# Antibody Fv variants against the Pseudomonas RNA polymerase sigma-70 region 4 domain-containing protein

Target sequence: MARQPITTLVRGERLTLREISDRYGIAYEAVRERYYRAKKRGEDLVKPSQKARQTKRLALALLEQEVPGVQVARALGCTPQVVSYYKVTYRN

Starting Fv, with each chain numbered sequentially: VH: QVKLVQSGAEVKKPGASVKVSCKASGYKFSFFLMAWVRQAPGQGLEWIGEIIPLVGRPNYAQKFQGRATMTADTSTSTVYMELSSLRSEDTAVYYCARGGKYYRGYDVWGQGTTVTVSS VL: DIQMTQSPSSLSASVGDRVTITCQASQDVYKYLNWYQQKPGKAPKLLIYYASRLESGVPSRFSGSGSGTDYTFTISSLQPEDIATYYCQQDYGAAVTFGGGTKVEIK

Co-folded model of the target and the binder:
Amino acid sequence: MARQPITTLVRGERLTLREISDRYGIAYEAVRERYYRAKKRGEDLVKPSQKARQTKRLALALLEQEVPGVQVARALGCTPQVVSYYKVTYRN
Amino acid sequence: QVKLVQSGAEVKKPGASVKVSCKASGYKFSFFLMAWVRQAPGQGLEWIGEIIPLVGRPNYAQKFQGRATMTADTSTSTVYMELSSLRSEDTAVYYCARGGKYYRGYDVWGQGTTVTVSS
Amino acid sequence: DIQMTQSPSSLSASVGDRVTITCQASQDVYKYLNWYQQKPGKAPKLLIYYASRLESGVPSRFSGSGSGTDYTFTISSLQPEDIATYYCQQDYGAAVTFGGGTKVEIK
Repeated sequence: MARQPITTLVRGERLTLREISDRYGIAYEAVRERYYRAKKRGEDLVKPSQKARQTKRLALALLEQEVPGVQVARALGCTPQVVSYYKVTYRN
Repeated sequence: QVKLVQSGAEVKKPGASVKVSCKASGYKFSFFLMAWVRQAPGQGLEWIGEIIPLVGRPNYAQKFQGRATMTADTSTSTVYMELSSLRSEDTAVYYCARGGKYYRGYDVWGQGTTVTVSS
Repeated sequence: DIQMTQSPSSLSASVGDRVTITCQASQDVYKYLNWYQQKPGKAPKLLIYYASRLESGVPSRFSGSGSGTDYTFTISSLQPEDIATYYCQQDYGAAVTFGGGTKVEIK
């Protein structure tokens, strides 16, 4: 009798951690870390991290106020290219 | 109308700490970068670090990591820079400077604060 | 850190002369390069930003140019009030760095 791999519910679907990795484009080791170490479940297992969402929110607020992109990048610890991407993609 | 006013001169002994303040007025304090730059007697300009008050995370030049601490107080529109474990080489004029908008560098400077470290 | 090599360290010129100061960065700074004037006992004053843009209120005899790693600051006709030390500054890297400065004197 073989043991079944761990499954968990994500967006209404019961998936293995490997299937979550493949389905949502998250590195398998990152899914395992979220599941076992951070104890994340459901939407929290697959959504962008709180840090990533806060970084985007702060970047957009600063860009709306015309803060230079290189200064935004340094303050948030990301590259100027990432900030330029936010400026083009998400601005207002 | 944009103004940066720094705290007064300080005299310290080696091993002590100093905390310099920079009070801003005339602009949206939280959204503008504030930098600290120092100049030893007869020497050039040396960047210490920066903070955007809205973010609250300072960045320091590697030389000052572990010795410099920057904080921002939005209720008083004031940035502080503390330098610990002072040495005679830390004798300098310390400036705060605001990072401007639209790719501008440091478009407003404080008057400078002289810190003297003597044995 | 991005190193800024500023040349010359000092110069002496006559009123009316064209003065040229250069800065070389150790890597591309993508025109995030500013120029400051500092007179003794005073805070630095921004003259040029983004390599070539003149700050408001700055006389048109001051100019900047360059791209990549090589940047130039020019005073087209030196005036007595231009006696000062000039600094370049890059604002692209993870840490901001300044050039060593150029002390400009009148003969």

All structures and effects on binding described here are computed predictions, not laboratory measurements.

## Variant 1: heavy Y102→F

Heavy Y102, in CDR-H3, rests against target E66. With phenylalanine in its place, the variant comes out about level with the starting design in the prediction and is not kept. The new ring lies against the same glutamate, suggesting that the tyrosine hydroxyl contributes little.

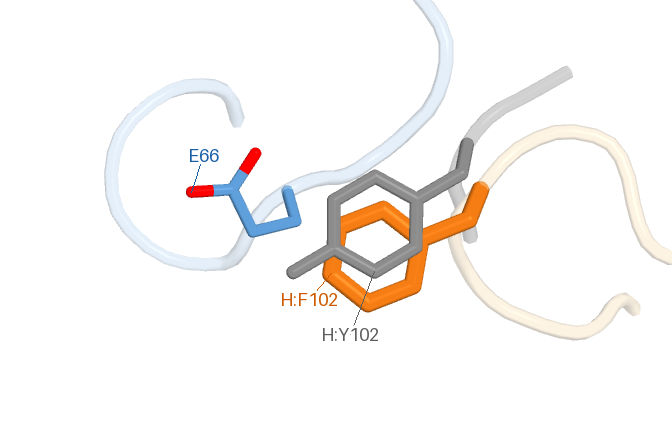
Heavy Y102→F beside target E66, with the old side chain gray, the new one orange and target residues blue. In every panel, a dashed line is a polar contact in that particular model; the text follows the consensus of the predictions, so the two can differ.

## Variant 2: heavy I52→P / heavy Y103→F

Heavy I52, in CDR-H2, contacts target L62 and A75, while heavy Y103, in CDR-H3, only grazes target P68 and K87. The calculation disfavors the pair. No reliable binding arrangement emerges, so new contacts cannot be read. Proline may distort CDR-H2 at a hydrophobic contact, but neither mutation is tested alone.

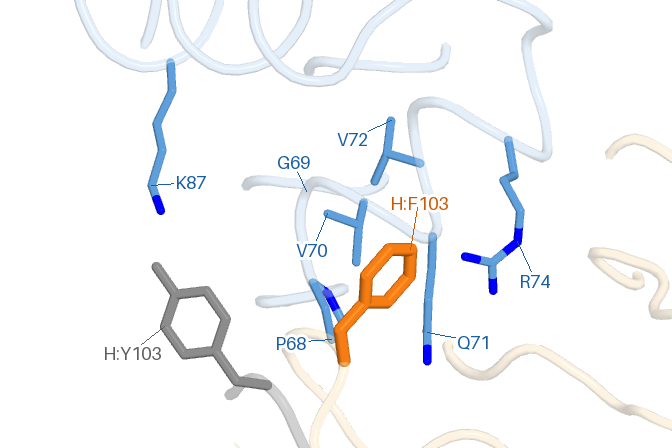
Heavy Y103→F laid onto the earlier design's pose, near target P68, V70, Q71 and K87.

## Variant 3: light Y92→V / light V96→D

Both positions lie in CDR-L3. Light Y92 brushes target V70, R74, P80 and Q81, and light V96 brushes target R74. This variant comes out behind in the prediction, and its placement on the target is uncertain. Valine may be too short to replace the tyrosine, or aspartate may be costly in a partly enclosed site despite the nearby arginine.

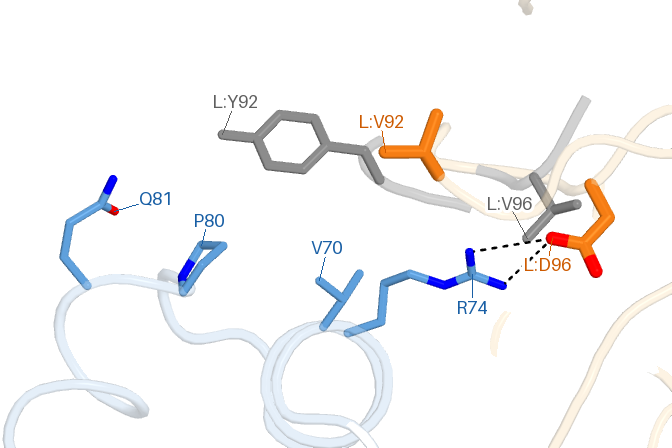
Light Y92→V / light V96→D with target V70, R74, P80 and Q81.

## Variant 4: heavy I52→R / heavy Y102→K

Heavy I52 sits against target L62 and A75, and heavy Y102 against target E66. The calculation shows no clear preference, and the starting design stays.

Heavy R52 keeps the isoleucine's contacts, reaches target V67 and hydrogen-bonds to target Q71, while heavy K102 forms a salt bridge with target E66. Heavy R57 and light Y92 gain contacts, but heavy L33, L54 and V55 lose their hold on target Q71, L58 and A75, respectively. The gains and losses may cancel.

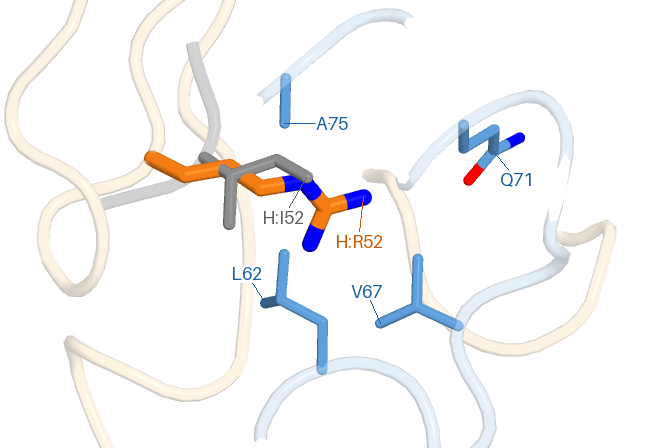
Heavy I52→R among target L62, V67, Q71 and A75.

## Variant 5: light A94→E

Light A94, in CDR-L3, has only a glancing contact with target R74. The glutamate variant is neither favored nor disfavored by the calculation and is set aside. Light E94 remains at the fringe of the arginine and forms no salt bridge, so an opposite charge nearby does not seem to be enough.

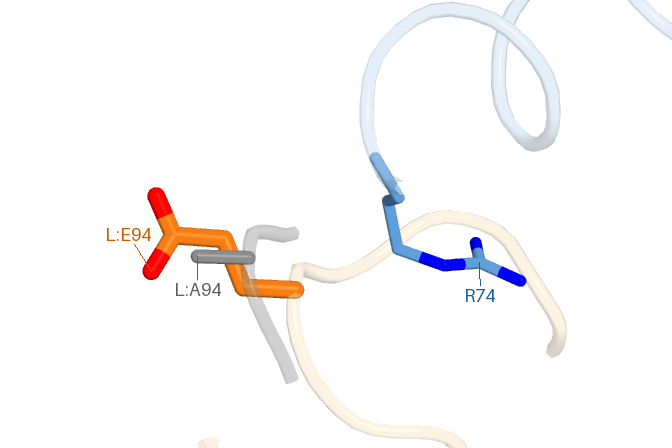
Light A94→E near target R74.

## Variant 6: heavy I52→Y / light Y92→V

Heavy I52 meets target L62 and A75, and light Y92 lightly contacts target V70, R74, P80 and Q81. In the prediction the variant falls behind the starting design, with no dependable docking arrangement. A bulky ring may crowd the site of heavy I52. However, light Y92→V also appears in the disfavored variant 3, so either mutation could be responsible.

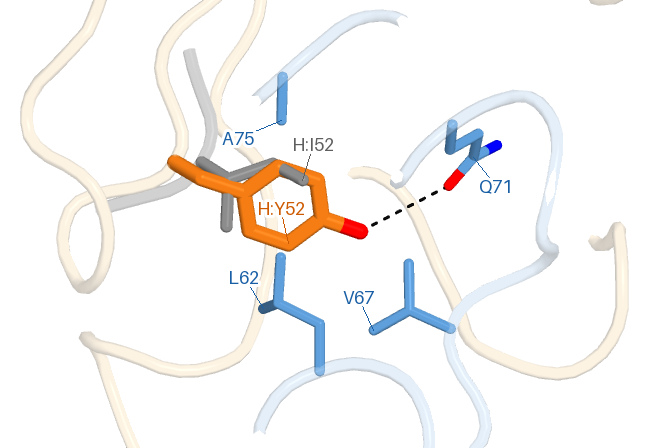
Heavy I52→Y with target L62, V67, Q71 and A75.

## Variant 7: heavy Y102→R

Heavy Y102 offers an uncharged ring to the acidic target E66. The arginine variant comes out ahead in the prediction and becomes the best design so far.

Heavy R102 still lies along target E66 and adds both a salt bridge and a backbone-to-backbone hydrogen bond with it. Light Y92 also settles against target V70. Charge pairing is the likely benefit of this single mutation. Lysine made a salt bridge in variant 4 without a net gain, but it lacked the backbone bond and came with a second mutation.

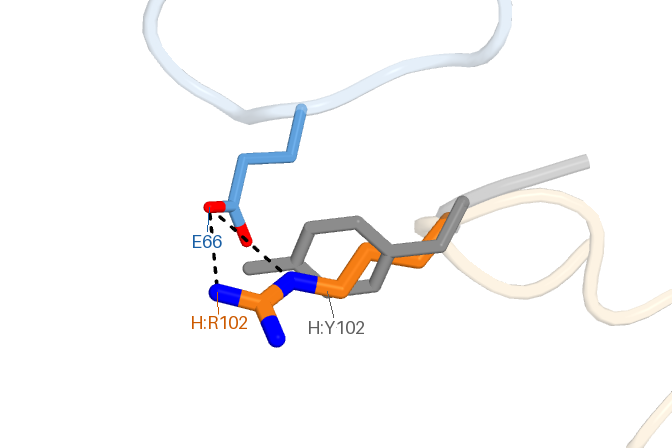
Heavy Y102→R beside target E66.

## Variant 8: heavy D107→N / light A94→S

Heavy D107, in CDR-H3, has no persistent contact with the target, and light A94 skims target R74. The pair is favored by the calculation, and both mutations join heavy R102 in the best design so far.

Neither new residue gains a contact. The differences appear in CDR-H1, where heavy K28 hydrogen-bonds to target Q65, heavy F31 meets target L62 and heavy F32 meets target V67. An indirect shift in loop position is plausible, but neither mutation can be credited alone.

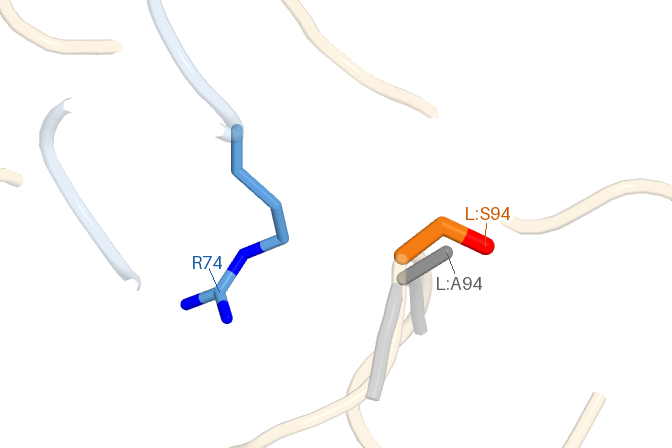
Light A94→S near target R74.

## Variant 9: heavy E50→Q

Heavy E50, in CDR-H2, lies against target R74 and forms a salt bridge with it. Glutamine puts the variant behind the best design so far in the prediction, so the glutamate stays.

Heavy Q50 keeps the contact and hydrogen-bonds to the arginine, which heavy N59 now also meets, but the salt bridge is gone. Because the two side chains are nearly the same shape, the negative charge is probably what matters.

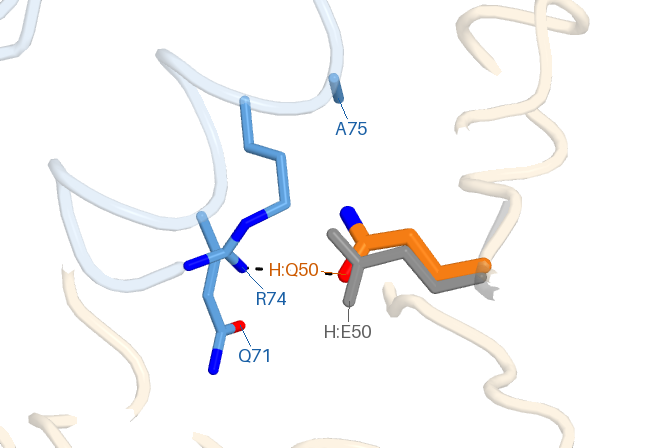
Heavy E50→Q with target Q71, R74 and A75.

## Variant 10: heavy F31→G / light G93→E

Heavy F31, in CDR-H1, covers target A61, L62 and Q65. Light G93, in CDR-L3, makes a backbone hydrogen bond to target R74. The calculation strongly disfavors this variant and cannot place it on the target with confidence. Losing the ring would uncover part of a target helix, and replacing the glycine could strain the backbone that holds the arginine. Either or both may account for the drop.

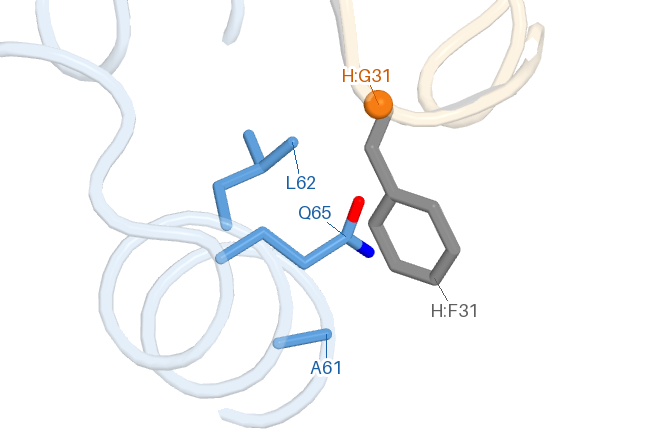
Heavy F31→G with target A61, L62 and Q65.

## Variant 11: heavy L33→A / heavy Y103→D

Heavy L33, in CDR-H1, presses against target Q71, and heavy Y103 just reaches target P68. This combination comes out ahead in the prediction, and both mutations are carried forward in the best design so far.

Heavy A33 and D103 make only faint contact with those same residues. Elsewhere, heavy R104 gains a backbone hydrogen bond to target Q71, and light Y92 lies against target P80 and hydrogen-bonds to target Q81. Heavy F31 loses target A61, and heavy E50 fits less closely against target R74 while keeping its salt bridge. The smaller side chains may let neighboring loops settle, though their separate effects are unknown.

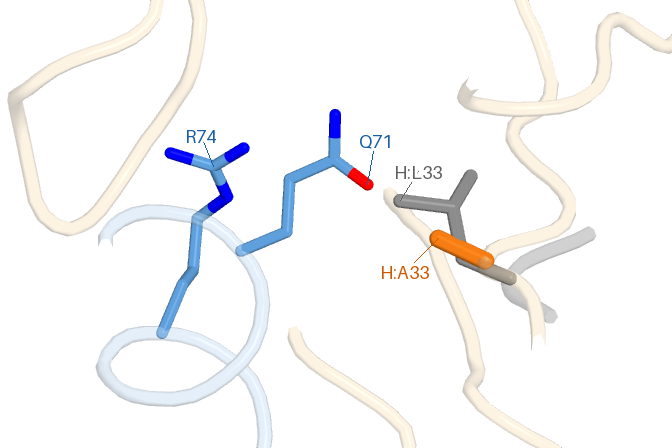
Heavy L33→A near target Q71 and R74.

## Variant 12: heavy N59→D / heavy R102→M

Heavy N59, in CDR-H2, sits at the edge of target R74. Heavy R102 holds target E66 through side-chain contact, a backbone hydrogen bond and a salt bridge. The variant comes out far behind in the prediction.

Heavy M102 retains all but the salt bridge. Heavy D59 moves against target R74 without forming one, and heavy F31 and E50 recover their earlier close contacts. The lost charge pair is a likely cause, although the added aspartate may contribute.

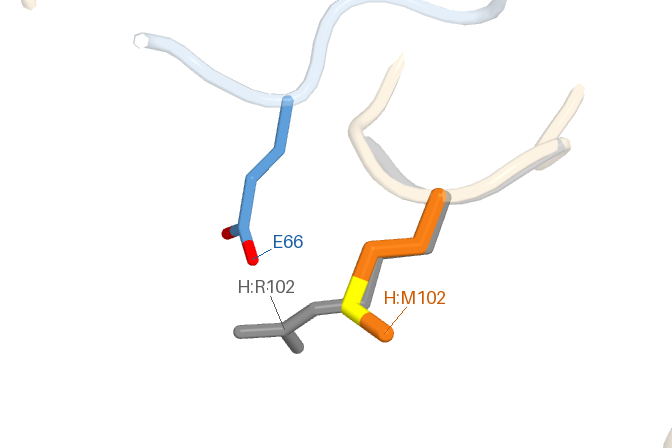
Heavy R102→M beside target E66.

## Variant 13: heavy V55→P / heavy R104→K

Heavy V55, in CDR-H2, contacts target A75 and L76, and heavy R104, in CDR-H3, makes a backbone hydrogen bond to target Q71. These mutations are disfavored by the calculation and are not kept.

Heavy P55 keeps target L76 but trades A75 for L62. Heavy K104 preserves the backbone bond, while light D91 loses a hydrogen bond to target Q71. A subtly altered fit may be responsible, but it cannot be assigned to one mutation.

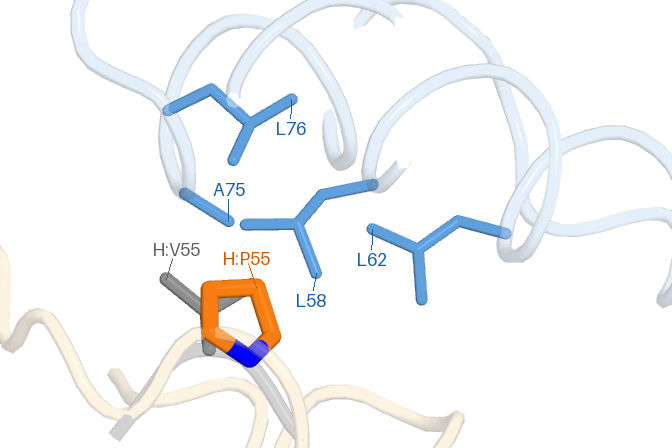
Heavy V55→P among target L58, L62, A75 and L76.

## Variant 14: heavy R102→Y / light S94→D

Heavy R102 is paired with target E66, and light S94 is in marginal contact with target R74. The prediction places this variant behind the best design so far.

The restored tyrosine keeps the side-chain contact and backbone bond but cannot form the salt bridge. Light D94 remains peripheral, and light Y92 loses its hydrogen bond to target Q81. Since glutamate at light position 94 made little difference in variant 5, the missing arginine is the likelier cause.

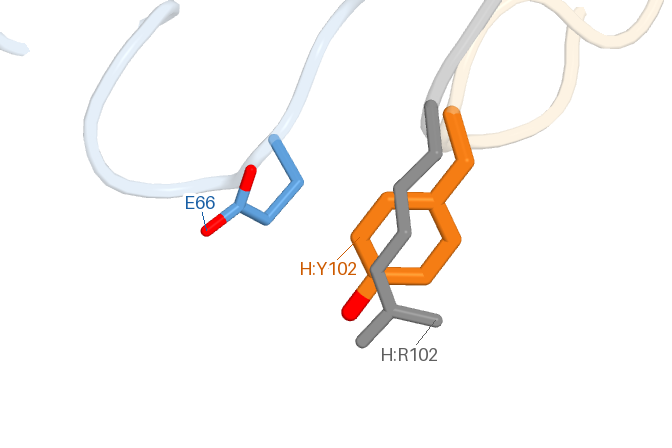
Heavy R102→Y beside target E66.

## Variant 15: heavy I52→R / heavy D103→N

Heavy I52 rests on target L62 and A75, and heavy D103 grazes target P68. The variant is heavily disfavored by the calculation.

Heavy R52 again adds target V67 and a hydrogen bond to target Q71, and heavy N103 draws closer to target P68. Heavy R57 and K101 gain contacts too, but the CDR-H1 contacts that appeared in variant 8 disappear. Heavy I52→R was tolerated in variant 4, so its cost may depend on the surrounding residues, or losing the aspartate may matter. The contacts alone do not explain so large a drop.

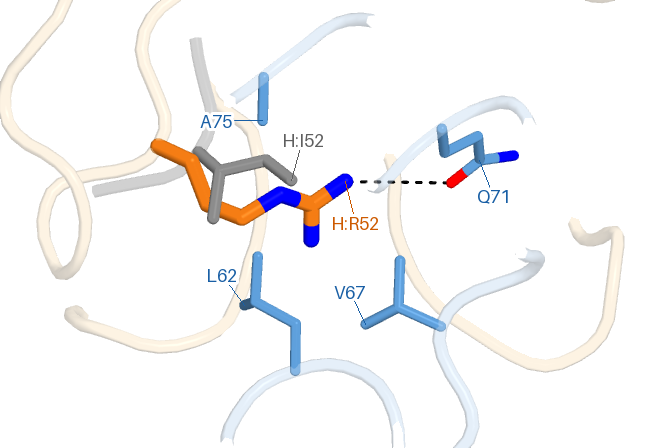
Heavy I52→R with target L62, V67, Q71 and A75.

## Variant 16: heavy G100→H / heavy R102→G

Heavy G100, in CDR-H3, lies loosely beside target P68 and Q71, while heavy R102 grips target E66. The pair comes out behind in the prediction.

Heavy H100 only brushes target P68, and heavy G102 keeps just the backbone bond to target E66. Heavy F31 loses target L62, and heavy R104 its bond to target Q71. The result again fits a role for the salt bridge, though histidine may also disturb the loop.

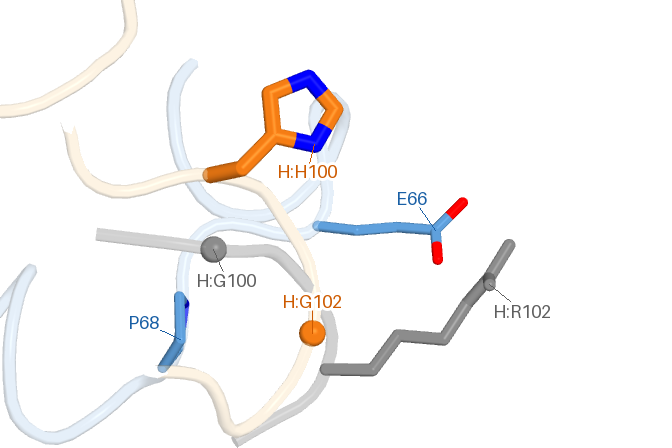
Heavy G100→H / heavy R102→G near target E66 and P68.

## Variant 17: heavy K101→G

Heavy K101, in CDR-H3, lies along target E66 without a salt bridge. With glycine here, the variant falls far behind in the prediction.

Heavy G101 makes only slight contact with target E66 and P68, and both heavy R104 and light D91 lose their hydrogen bonds to target Q71. The lysine probably supports the loop's shape as well as covering the glutamate, and a flexible glycine would do neither.

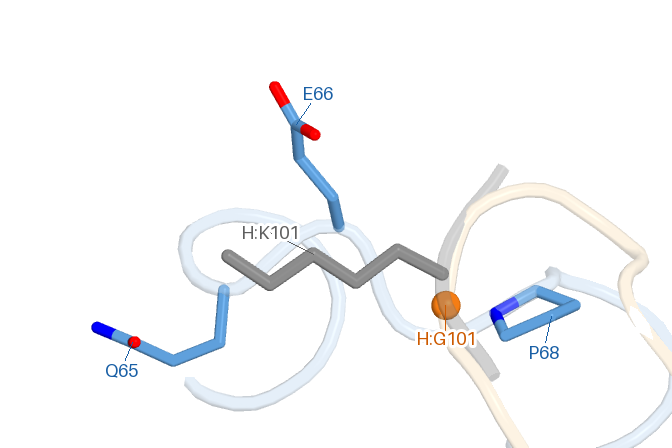
Heavy K101→G near target Q65, E66 and P68.

## The final design and what the target favors

The best design overall is variant 11, which carries heavy L33→A / heavy Y102→R / heavy Y103→D / heavy D107→N / light A94→S. It comes out far ahead of the start in the prediction, with a moderately confident interface.

Final sequence: VH: QVKLVQSGAEVKKPGASVKVSCKASGYKFSFFAMAWVRQAPGQGLEWIGEIIPLVGRPNYAQKFQGRATMTADTSTSTVYMELSSLRSEDTAVYYCARGGKRDRGYNVWGQGTTVTVSS VL: DIQMTQSPSSLSASVGDRVTITCQASQDVYKYLNWYQQKPGKAPKLLIYYASRLESGVPSRFSGSGSGTDYTFTISSLQPEDIATYYCQQDYGSAVTFGGGTKVEIK

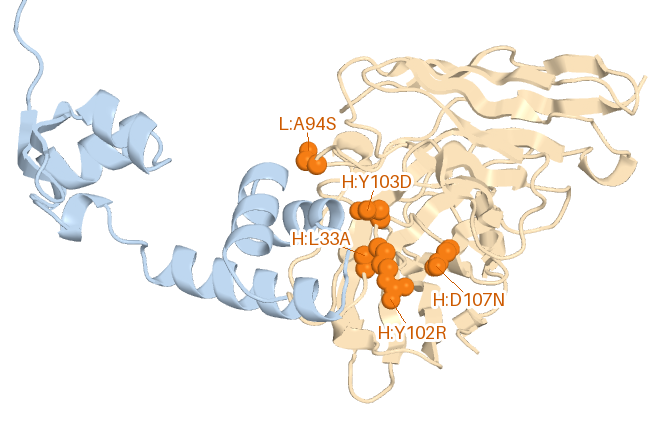
The final complex, with the target pale blue, the binder pale orange and side chains that differ from the start as orange spheres.

The predictions favor charge pairing at two sites. Target E66 is best served by arginine at heavy 102, with lysine retained at heavy 101. Target R74 favors an acid at heavy 50 and is also held by light D91 and the backbone of light G93. Single mutations support the three heavy-chain choices directly.

Between these sites, the modelled interface uses hydrophobic heavy F31, F32, I52, L54 and V55 to cover target L58, L62, V67, A75 and L76. Aromatic light Y32 and Y92 cover target V70, with the latter reaching P80 and Q81. Hydrogen bonds join heavy K28 to target Q65, heavy R57 to the target backbone at R74 and A75, and heavy R104 and light D91 to target Q71. Alanine at heavy 33 and aspartate at heavy 103 are favored as a pair, as are asparagine at heavy 107 and serine at light 94.

The calculations argue against neutralizing heavy E50 or R102 and against reducing heavy K101 to glycine. On the weaker evidence of paired mutations, they also discourage shrinking heavy F31 or light Y92, replacing heavy I52 or light G93, and putting proline in CDR-H2. Extra acids around target R74 bring no predicted gain in any variant tried.